Antibody Fv design against an Opitutae antibiotic biosynthesis monooxygenase

The starting design is an antibody Fv set against a largely helical face of an antibiotic biosynthesis monooxygenase from Opitutae.

Target sequence: MSHIVILEGSVPTDKLEACVELFAKNRLADTKTYDGCQSCLGAVNKSESVITLWTQWESAEHFDRYMEWRTERGDFAEVLSYFIGEPRITRSKLFFS

Starting design: VH: DVQLQESGPSLVKPSQTLSLTCSVTGDTDTFFRWSWIRKFPGNRLEYMGYVLSNGATSYNPSLKSRISITRDTSKNQYYLDLNSVTTEDTATYYCANQAQGYWGQGTLVTVSA VL: DIVLTQSPATLSVTPGNSVSLSCRASQSVMSFLHWYQQKSHESPRLLIKYADRRESGIPSRFRGRGRGTRFRLSINSVETEDFGMYFCQQDHLTPDTFGGGTKLEIK

Here is the predicted structure of the unmutated complex.
């Protein structure tokens, strides 16, 4: 059963546009390329300066391997550093699409 | 637009420390990743390492005992220190923000007695 | 370290003809393989990311393909401004590594 991971958080208003571009061109492009990623969506609420990332994985194990990879590169800490405070991260099983 | 430019000595003696500066101008945002890459004579490229906006670093294991990459966000500058150089460290050194496709013009450093 | 082996080392071509450059990885890099062009006295210029995604402003005559361990960069109808060095680069596993390059020169 597909595994869904959603990350949502606030970004400083003056950095929002640059952050969206970086995520689209590099960080989410990486995620979309990693084995087991079935879908990778990014959304922005400009008025609230909030970014939401929606990713779908073949299984929880595929996501766990992806996270190990991202963590060992240091890229995950970099992603987190763009947000004010800690973003909310949730993991779920897909029940309808 | 973001522009990167390397600066530092063009000649360094063996056993000394090679120190280079990357100056960043334009729409500068401190969350960029800054990398150092060098090109040896004979066109071989080697990835040296990077520093993140939060100060975290990652280094090529082949250089780990000799390399330090640091930053001064107030000056928008990034630094490379390579200790105990030999003639094998002669190369053109580039700073880059690969995430956004920006490279400096490169600076040739010759290590010679 | 992942070794990227580029072939041929030198490729001589008459403008107007097409060429294909090879990059082989010592182990799978999935599609985390990127192509650069470097002309004399210039910085590397990114052409292709993720094996086949052409960067903005790169002419359509440049095409990348491959996945895993075998990758190719094709240049259809080579133009005089295309001569120079071409490097593949991987960032799947640390450290990032580059291929040894292919020199594209006029025949």
């Amino acid at each position: 059963m597909s595994h869904i991971v959603i990350l949502e958080g606030s970004v400083p208003t003056d950095k929002l546009e640059a952050c969206v571009e970086l995520f689209a061109k590099n960080r989410l492009a990486d995620t979309k390329t990693y084995d087991g990623c079935q879908s990778c969506l990014g959304a922005v609420n400009k008025s609230e300066s909030v970014i939401t990332l929606w990713t779908q994985w073949e299984s929880a194990e595929h996501f766990d391997r992806y996270m190990e990879w991202r963590t060992e590169r240091g890229d995950f800490a970099e992603v987190l550093s763009y947000f004010i405070g800690e973003p909310r991260i949730t993991r779920s099983k897909l029940f309808f699409s | 637009d973001v522009q990167l430019q390397e600066s530092g000595p063009s000649l360094v003696k063996p056993s000394q420390t090679l120190s280079l500066t990357c100056s960043v101008t334009g729409d500068t945002d401190t969350f960029f990743r800054w990398s150092w890459i060098r090109k040896f004579p004979g066109n071989r490229l080697e990835y040296m390492g990077y520093v993140l906006s939060n100060g975290a670093t990652s280094y090529n294991p082949s250089l780990k005992s000799r390399i330090s990459i640091t930053r001064d966000t107030s000056k928008n500058q990034y630094y490379l220190d390579l200790n105990s150089v030999t003639t094998e460290d002669t190369a053109t050194y580039y700073c880059a923000n690969q995430a956004q496709g920006y490279w400096g013009q490169g600076t040739l450093v010759t290590v010679s007695a | 370290d992942i070794v990227l082996t580029q072939s041929p080392a030198t490729l001589s071509v008459t403008p107007g003809n097409s060429v294909s450059l090879s990059c082989r990885a010592s182990q799978s890099v999935m599609s985390f393989l990127h192509w650069y062009q470097q002309k004399s006295h210039e910085s590397p210029r990114l052409l292709i990311k993720y094996a086949d995604r052409r960067e903005s402003g790169i002419p359509s005559r440049f095409r990348g393909r491959g996945r895993g361990t075998r990758f190719r960069l094709s240049i259809n109808s080579v133009e005089t401004e295309d001569f120079g060095m071409y490097f593949c680069q991987q960032d799947h596993l640390t450290p990032d590594t580059f291929g040894g390059g292919t020199k594209l020169e006029i025949k």

Numbering is sequential along each chain, not by an antibody scheme. Every structure and outcome here comes from computation, with no experiment behind it.

Light-chain Phe32 lies against target Asp30, Thr33, Tyr34 and Trp69. Around it, light-chain Tyr50 and Arg53 hydrogen-bond to target Asp30 and Thr33, Met30 rests on the target's Tyr34–Asp35 loop, and framework Arg67 forms a salt bridge with Asp35. The backbones of light-chain Asp91 and His92 hydrogen-bond to target Arg73 and Trp69.

Heavy-chain Phe31 touches target Leu22 and Tyr82, heavy-chain Leu52 meets target Glu78, and heavy-chain Tyr50 bonds to the backbone of target Arg73. Heavy-chain Arg33 pairs with target Asp75 but also sits near the like-charged Arg73.

Trial 1. Heavy-chain arginine 33 goes to tyrosine, light-chain serine 31 to tyrosine and light-chain tyrosine 50 to valine. Affinity probably sinks far below the running best, the starting design. The variant has no reliable placement, so only the old contacts can guide us. Tyrosine cannot replace the salt bridge to target Asp75, valine cannot hydrogen-bond to target Asp30, and position 31 gains a large ring beside target Thr33. Any of these could be responsible.

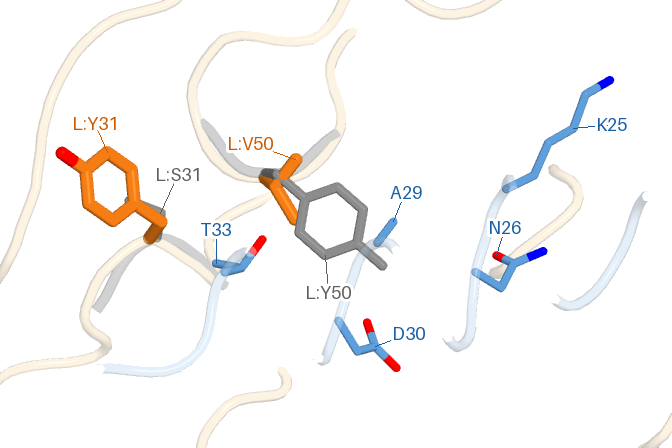
Light-chain tyrosine 50 to valine and serine 31 to tyrosine, overlaid on the earlier pose near target Ala29, Asp30 and Thr33, with old side chains gray, new ones orange and target residues blue. In every panel, a dashed line is a polar contact in that particular model; some don't hold up in repeat predictions, and the text doesn't count them.

Trial 2. The mutations are heavy-chain aspartate 29 to glutamine, light-chain arginine 53 to asparagine and light-chain aspartate 91 to histidine. This variant is predicted to lose much of its affinity. Its position on the target is uncertain. Asparagine may be too short for Arg53's bond to target Thr33, and histidine removes a negative charge near target Arg73. Heavy-chain Asp29 only grazes target Lys15 and Ala18, but its share cannot be separated out.

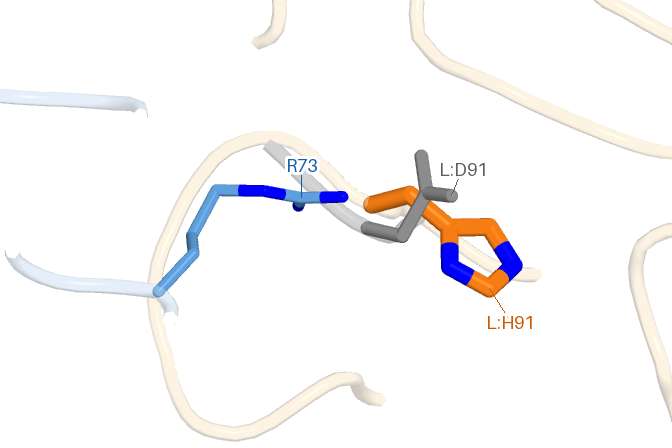
Light-chain aspartate 91 to histidine, overlaid on the earlier pose beside target Arg73.

Trial 3. Here we evaluate heavy-chain aspartate 29 to glycine with light-chain phenylalanine 32 to tryptophan. The binder is expected to bind far more weakly than the running best. No convincing complex emerges. The larger indole may not fit where Phe32 lies among target Asp30, Thr33, Tyr34 and Trp69, although glycine could also loosen CDR-H1.

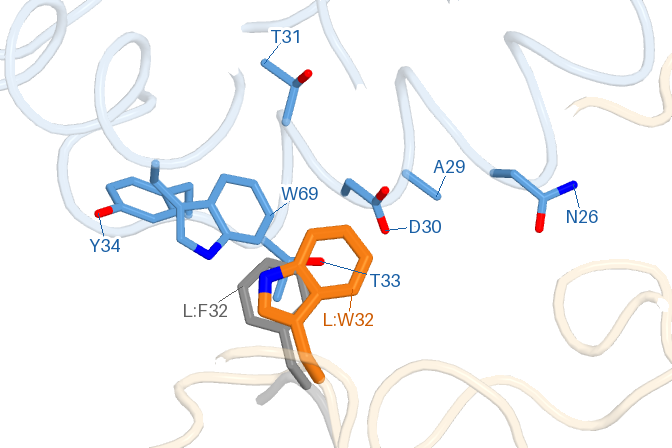
Light-chain phenylalanine 32 to tryptophan, overlaid on the earlier pose among target Asp30, Thr33, Tyr34 and Trp69.

Trial 4. With heavy-chain arginine 33 to asparagine, light-chain phenylalanine 32 to tyrosine and light-chain aspartate 91 to histidine in place, predicted binding falls sharply. The pose is again unresolved. Two charges near target Arg73 and Asp75 disappear while the central ring gains a hydroxyl. Removing Arg33 should ease repulsion from Arg73, but it also forfeits the Asp75 salt bridge.

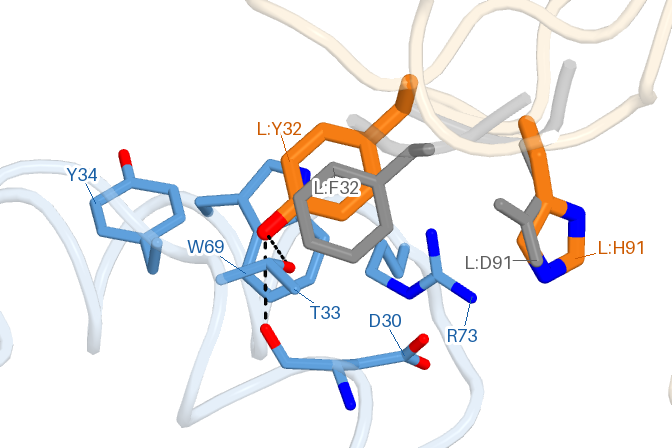
Light-chain phenylalanine 32 to tyrosine and aspartate 91 to histidine, with target Asp30, Thr33, Tyr34, Trp69 and Arg73.

Trial 5. Light-chain serine 31 alone goes to asparagine. Affinity probably drops well below the running best. Ser31 only brushes target Thr33, yet the variant cannot be placed with confidence. The contacts do not explain this; perhaps CDR-L1 needs a small residue here.

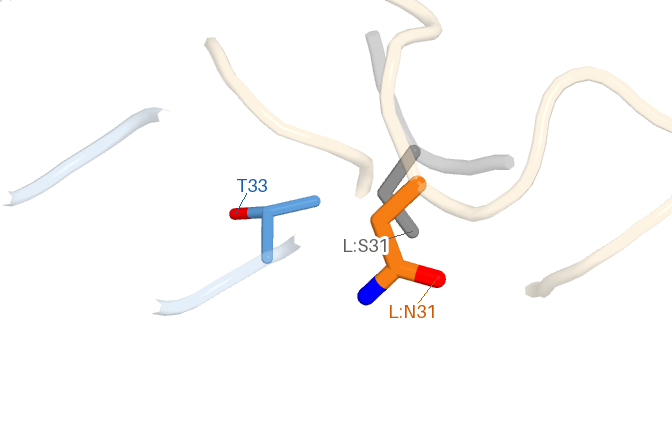
Light-chain serine 31 to asparagine beside target Thr33.

Trial 6. The light-chain phenylalanine 32 to tyrosine variant is predicted to lose affinity. The ring stays against target Thr33, Tyr34 and Trp69, and the tyrosine hydrogen-bonds to the backbone of Asp30 and Tyr34. Heavy-chain Asp29 and Thr30 also settle against target Ala18 and Glu21. Extra contacts need not mean better binding: burying a hydroxyl may cost more than these bonds repay.

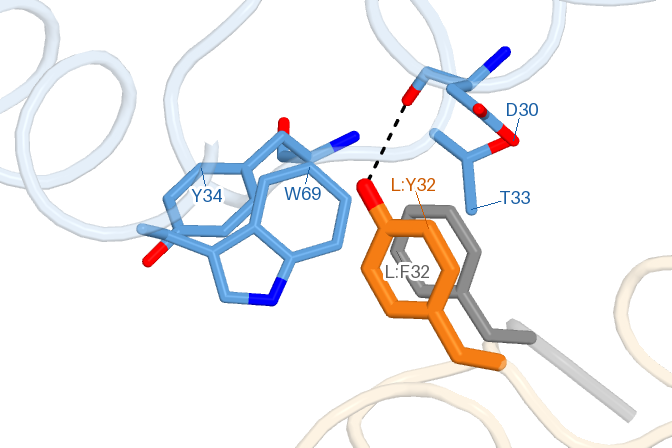
Light-chain phenylalanine 32 to tyrosine among target Asp30, Thr33, Tyr34 and Trp69.

Trial 7. Heavy-chain aspartate 29 to glutamate is combined with heavy-chain leucine 52 to tyrosine. Modelled binding is much weaker than that of the running best. There is no trustworthy pose to inspect. Tyrosine may crowd the spot where Leu52 meets target Glu78, though the longer acid at position 29 could contribute.

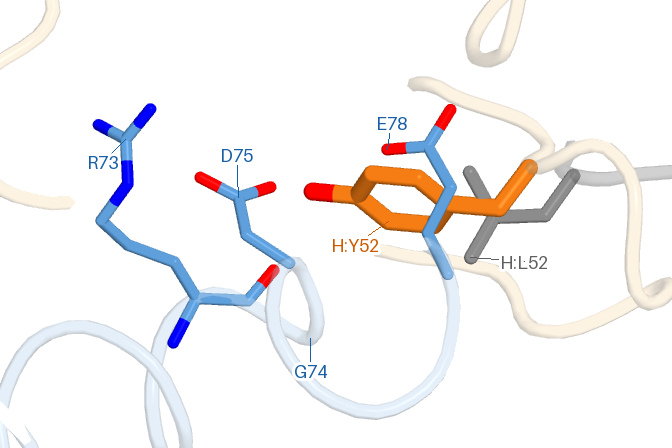
Heavy-chain leucine 52 to tyrosine, overlaid on the earlier pose near target Arg73, Gly74, Asp75 and Glu78.

Trial 8. With light-chain leucine 93 to arginine in place, predicted binding rises. Leu93 in CDR-L3 has no consistent target contact, whereas arginine just reaches target Glu72. Elsewhere, heavy-chain Gln100 gains a hydrogen bond to target Asn26. A positive charge near an acid is a plausible benefit, though no salt bridge is seen. This variant becomes the running best, and Arg93 is carried forward.

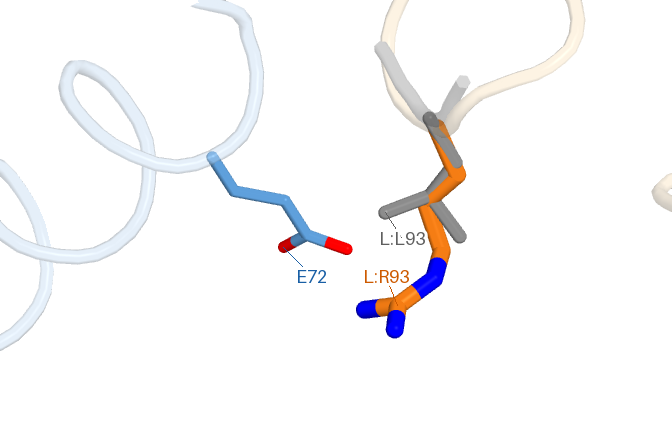
Light-chain leucine 93 to arginine near target Glu72.

Trial 9. Heavy-chain phenylalanine 32 goes to threonine and light-chain phenylalanine 32 to leucine. Affinity probably sinks below the running best. The threonine packs against target Leu22 and Glu78, where the old ring only skimmed Leu22. Heavy-chain Thr30 and light-chain Ser31 and Lys49 also gain contacts. However, the leucine keeps only target Trp69, giving up Asp30, Thr33 and Tyr34. Losing that broad aromatic contact is the likelier cause, though neither mutation is tested alone.

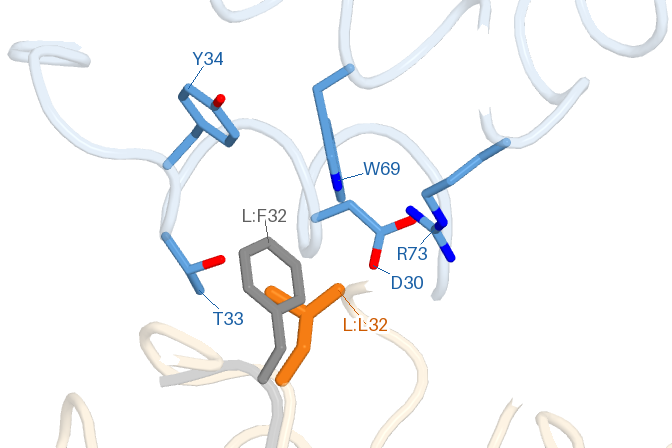
Light-chain phenylalanine 32 to leucine, with target Asp30, Thr33, Tyr34, Trp69 and Arg73.

Trial 10. The variant with light-chain methionine 30 to leucine and light-chain phenylalanine 32 to methionine is expected to lose a great deal of affinity. The Fv docks differently, with Leu30 against target Glu48 and Met32 against target Glu8. Both positions leave the patch around target Tyr34, which suggests that these two aliphatic side chains cannot hold CDR-L1 there.

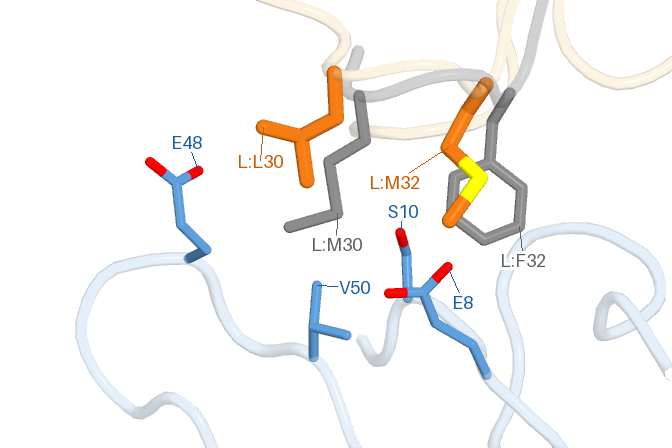
Light-chain methionine 30 to leucine and phenylalanine 32 to methionine near target Glu8 and Glu48, with the earlier binder overlaid on the variant's pose.

Trial 11. We evaluate light-chain methionine 30 to histidine with light-chain arginine 53 to isoleucine. This binder is predicted to bind far more weakly than the running best. It finds no dependable pose. Isoleucine cannot make the side-chain hydrogen bond to target Thr33, and a rigid imidazole may follow the target's Tyr34–Asp35 loop less well than flexible methionine.

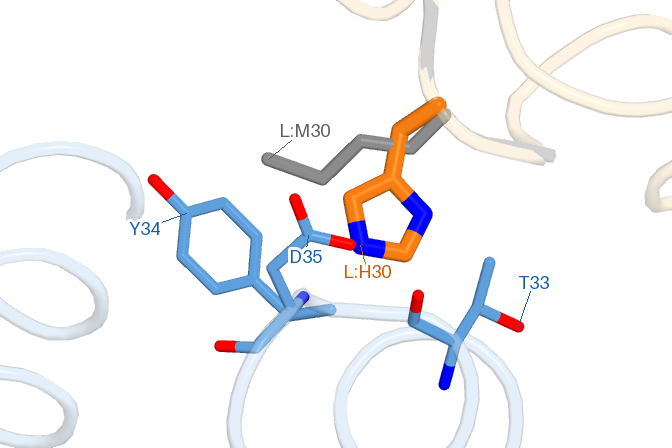
Light-chain methionine 30 to histidine, overlaid on the earlier pose beside target Thr33, Tyr34 and Asp35.

Trial 12. With heavy-chain asparagine 54 to lysine and light-chain phenylalanine 32 to alanine in place, computed binding falls steeply. The docking becomes uncertain. Alanine removes the ring that spans the target from Asp30 to Trp69, probably leaving a gap. Asn54 in CDR-H2 only skims target Ala77 and Glu78, and any attraction between lysine and that acid does not rescue the variant.

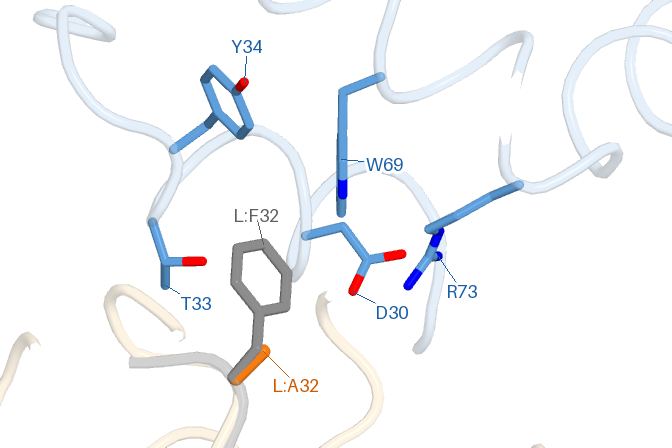
Light-chain phenylalanine 32 to alanine, with target Asp30, Thr33, Tyr34, Trp69 and Arg73.

Trial 13. Heavy-chain asparagine 54 alone goes to methionine. Affinity probably ends up far below the running best. Methionine packs against target Ala77, but the Fv takes a different pose. Asparagine's light contacts hardly account for this; its small, polar side chain may suit the site or help shape CDR-H2.

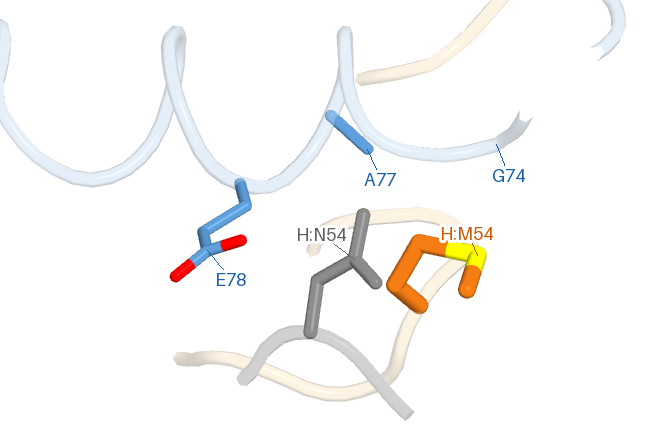
Heavy-chain asparagine 54 to methionine near target Gly74, Ala77 and Glu78.

Trial 14. The variant with heavy-chain aspartate 29 to arginine and light-chain histidine 92 to phenylalanine is predicted to gain affinity. Phe92 keeps the packing and backbone bond to target Trp69 and adds Tyr34, plausibly because a nonpolar ring suits this aromatic pair. Arg29 gives up the salt bridge that Asp29 makes to target Lys15 in the running best and lies against Ala18. Heavy-chain Thr30 gains target Glu21, while heavy-chain Gln100 loses its bond to target Asn26. The credit cannot be divided, and both mutations join the running best.

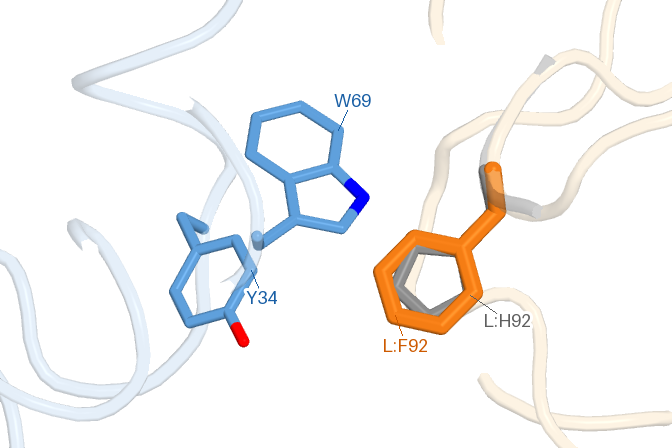
Light-chain histidine 92 to phenylalanine beside target Tyr34 and Trp69.

Trial 15. Heavy-chain asparagine 54 to valine is evaluated alone. The binder is expected to bind much more weakly than the running best. Asparagine's glancing contacts with target Ala77, Glu78 and Ser81 give way to packing on Ala77 in an altered pose. Valine is compact, so excess length cannot be the whole problem here; losing the amide is a better common explanation.

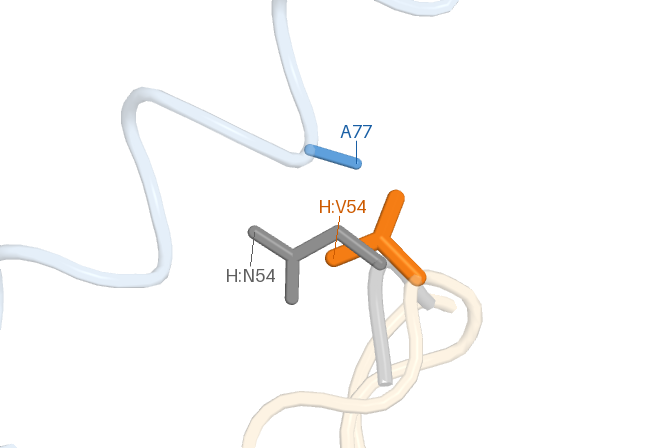
Heavy-chain asparagine 54 to valine near target Ala77, with the earlier binder overlaid on the variant's pose.

Trial 16. With heavy-chain leucine 52 to isoleucine and heavy-chain asparagine 54 to leucine in place, predicted binding falls a long way. The Fv shifts, so position 52 moves from target Glu78 to Ser81 and Leu54 takes over Glu78. This fits the other hydrophobic replacements of Asn54, though isoleucine's branching may also matter.

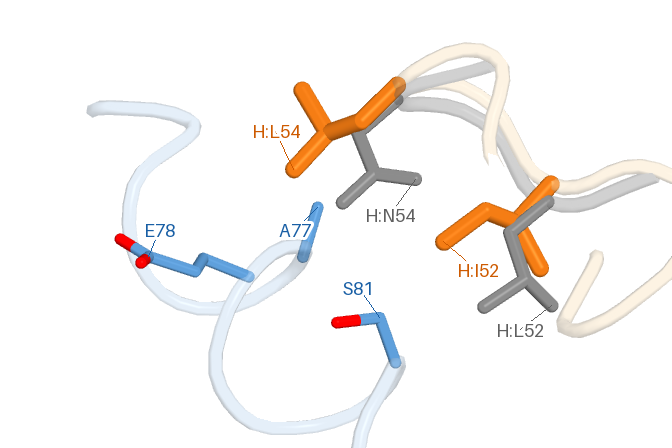
Heavy-chain leucine 52 to isoleucine and asparagine 54 to leucine near target Ala77, Glu78 and Ser81, with the earlier binder overlaid on the variant's pose.

Trial 17. Heavy-chain glutamine 98 goes to asparagine, heavy-chain glutamine 100 to glutamate and light-chain methionine 30 to glutamine. Affinity probably rises above the running best. Gln30 retains methionine's packing on target Tyr34 and Asp35 and adds a hydrogen bond to the Asp35 backbone. In CDR-H3, Glu100 turns a faint contact with target Lys25 and Asn26 into a hydrogen bond to Asn26, and its charge may suit the nearby lysine. Position 98 has no stable target contact before or after. Either new bond could contribute, and all three mutations are kept.

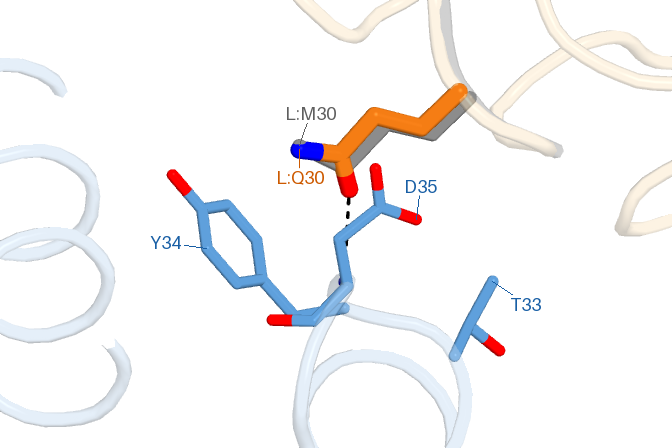
Light-chain methionine 30 to glutamine beside target Thr33, Tyr34 and Asp35.

The overall best is the trial 17 design, with a confidently modelled interface and predicted binding far stronger than at the start. It carries heavy-chain Arg29, Asn98 and Glu100 and light-chain Gln30, Phe92 and Arg93.

Final design: VH: DVQLQESGPSLVKPSQTLSLTCSVTGDTRTFFRWSWIRKFPGNRLEYMGYVLSNGATSYNPSLKSRISITRDTSKNQYYLDLNSVTTEDTATYYCANNAEGYWGQGTLVTVSA VL: DIVLTQSPATLSVTPGNSVSLSCRASQSVQSFLHWYQQKSHESPRLLIKYADRRESGIPSRFRGRGRGTRFRLSINSVETEDFGMYFCQQDFRTPDTFGGGTKLEIK

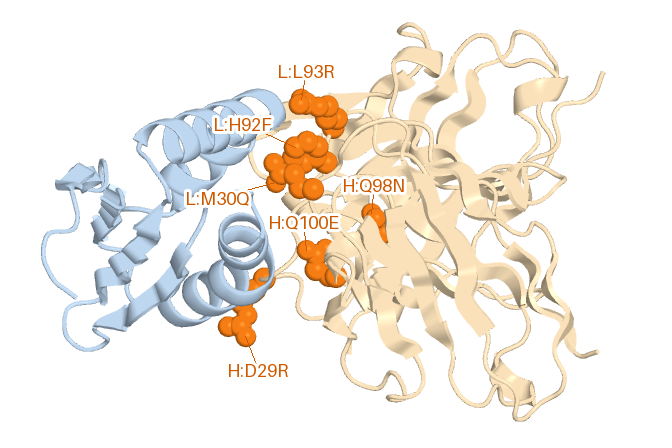
The whole final complex, with the target pale blue, the binder pale orange and side chains that differ from the start as orange spheres.

The predictions favor an aromatic center against target Tyr34 and Trp69, supplied by phenylalanines at light-chain 32 and 92. Around it, they favor polar partners on the light chain: Tyr50 for target Asp30, Arg53 for Thr33, Arg67 for Asp35, and a flexible glutamine at 30 for the loop backbone. Light-chain Asp91 keeps its backbone bond to target Arg73, and arginine at light-chain 93 is favored near target Glu72.

On the heavy chain, the best model has Arg29 in a salt bridge with target Glu21, Thr30 against Glu21 and Leu22, and Glu100 bonded to Asn26. Heavy-chain Phe32 covers target Arg27, Asp75 and Glu78, heavy-chain Tyr50 holds the Arg73 backbone, and Asn54 now rests on Glu78. Heavy-chain Arg33 remains near target Arg73 without its original salt bridge, and its own value is unsettled.

The predictions most clearly disfavor asparagine at light-chain 31, a hydroxyl on light-chain Phe32 and hydrophobic replacements for heavy-chain Asn54. Other changes to light-chain Phe32, and replacements of light-chain Tyr50, Arg53 and Asp91 or heavy-chain Arg33 and Leu52, fare poorly only in combinations, so the case against each is weaker.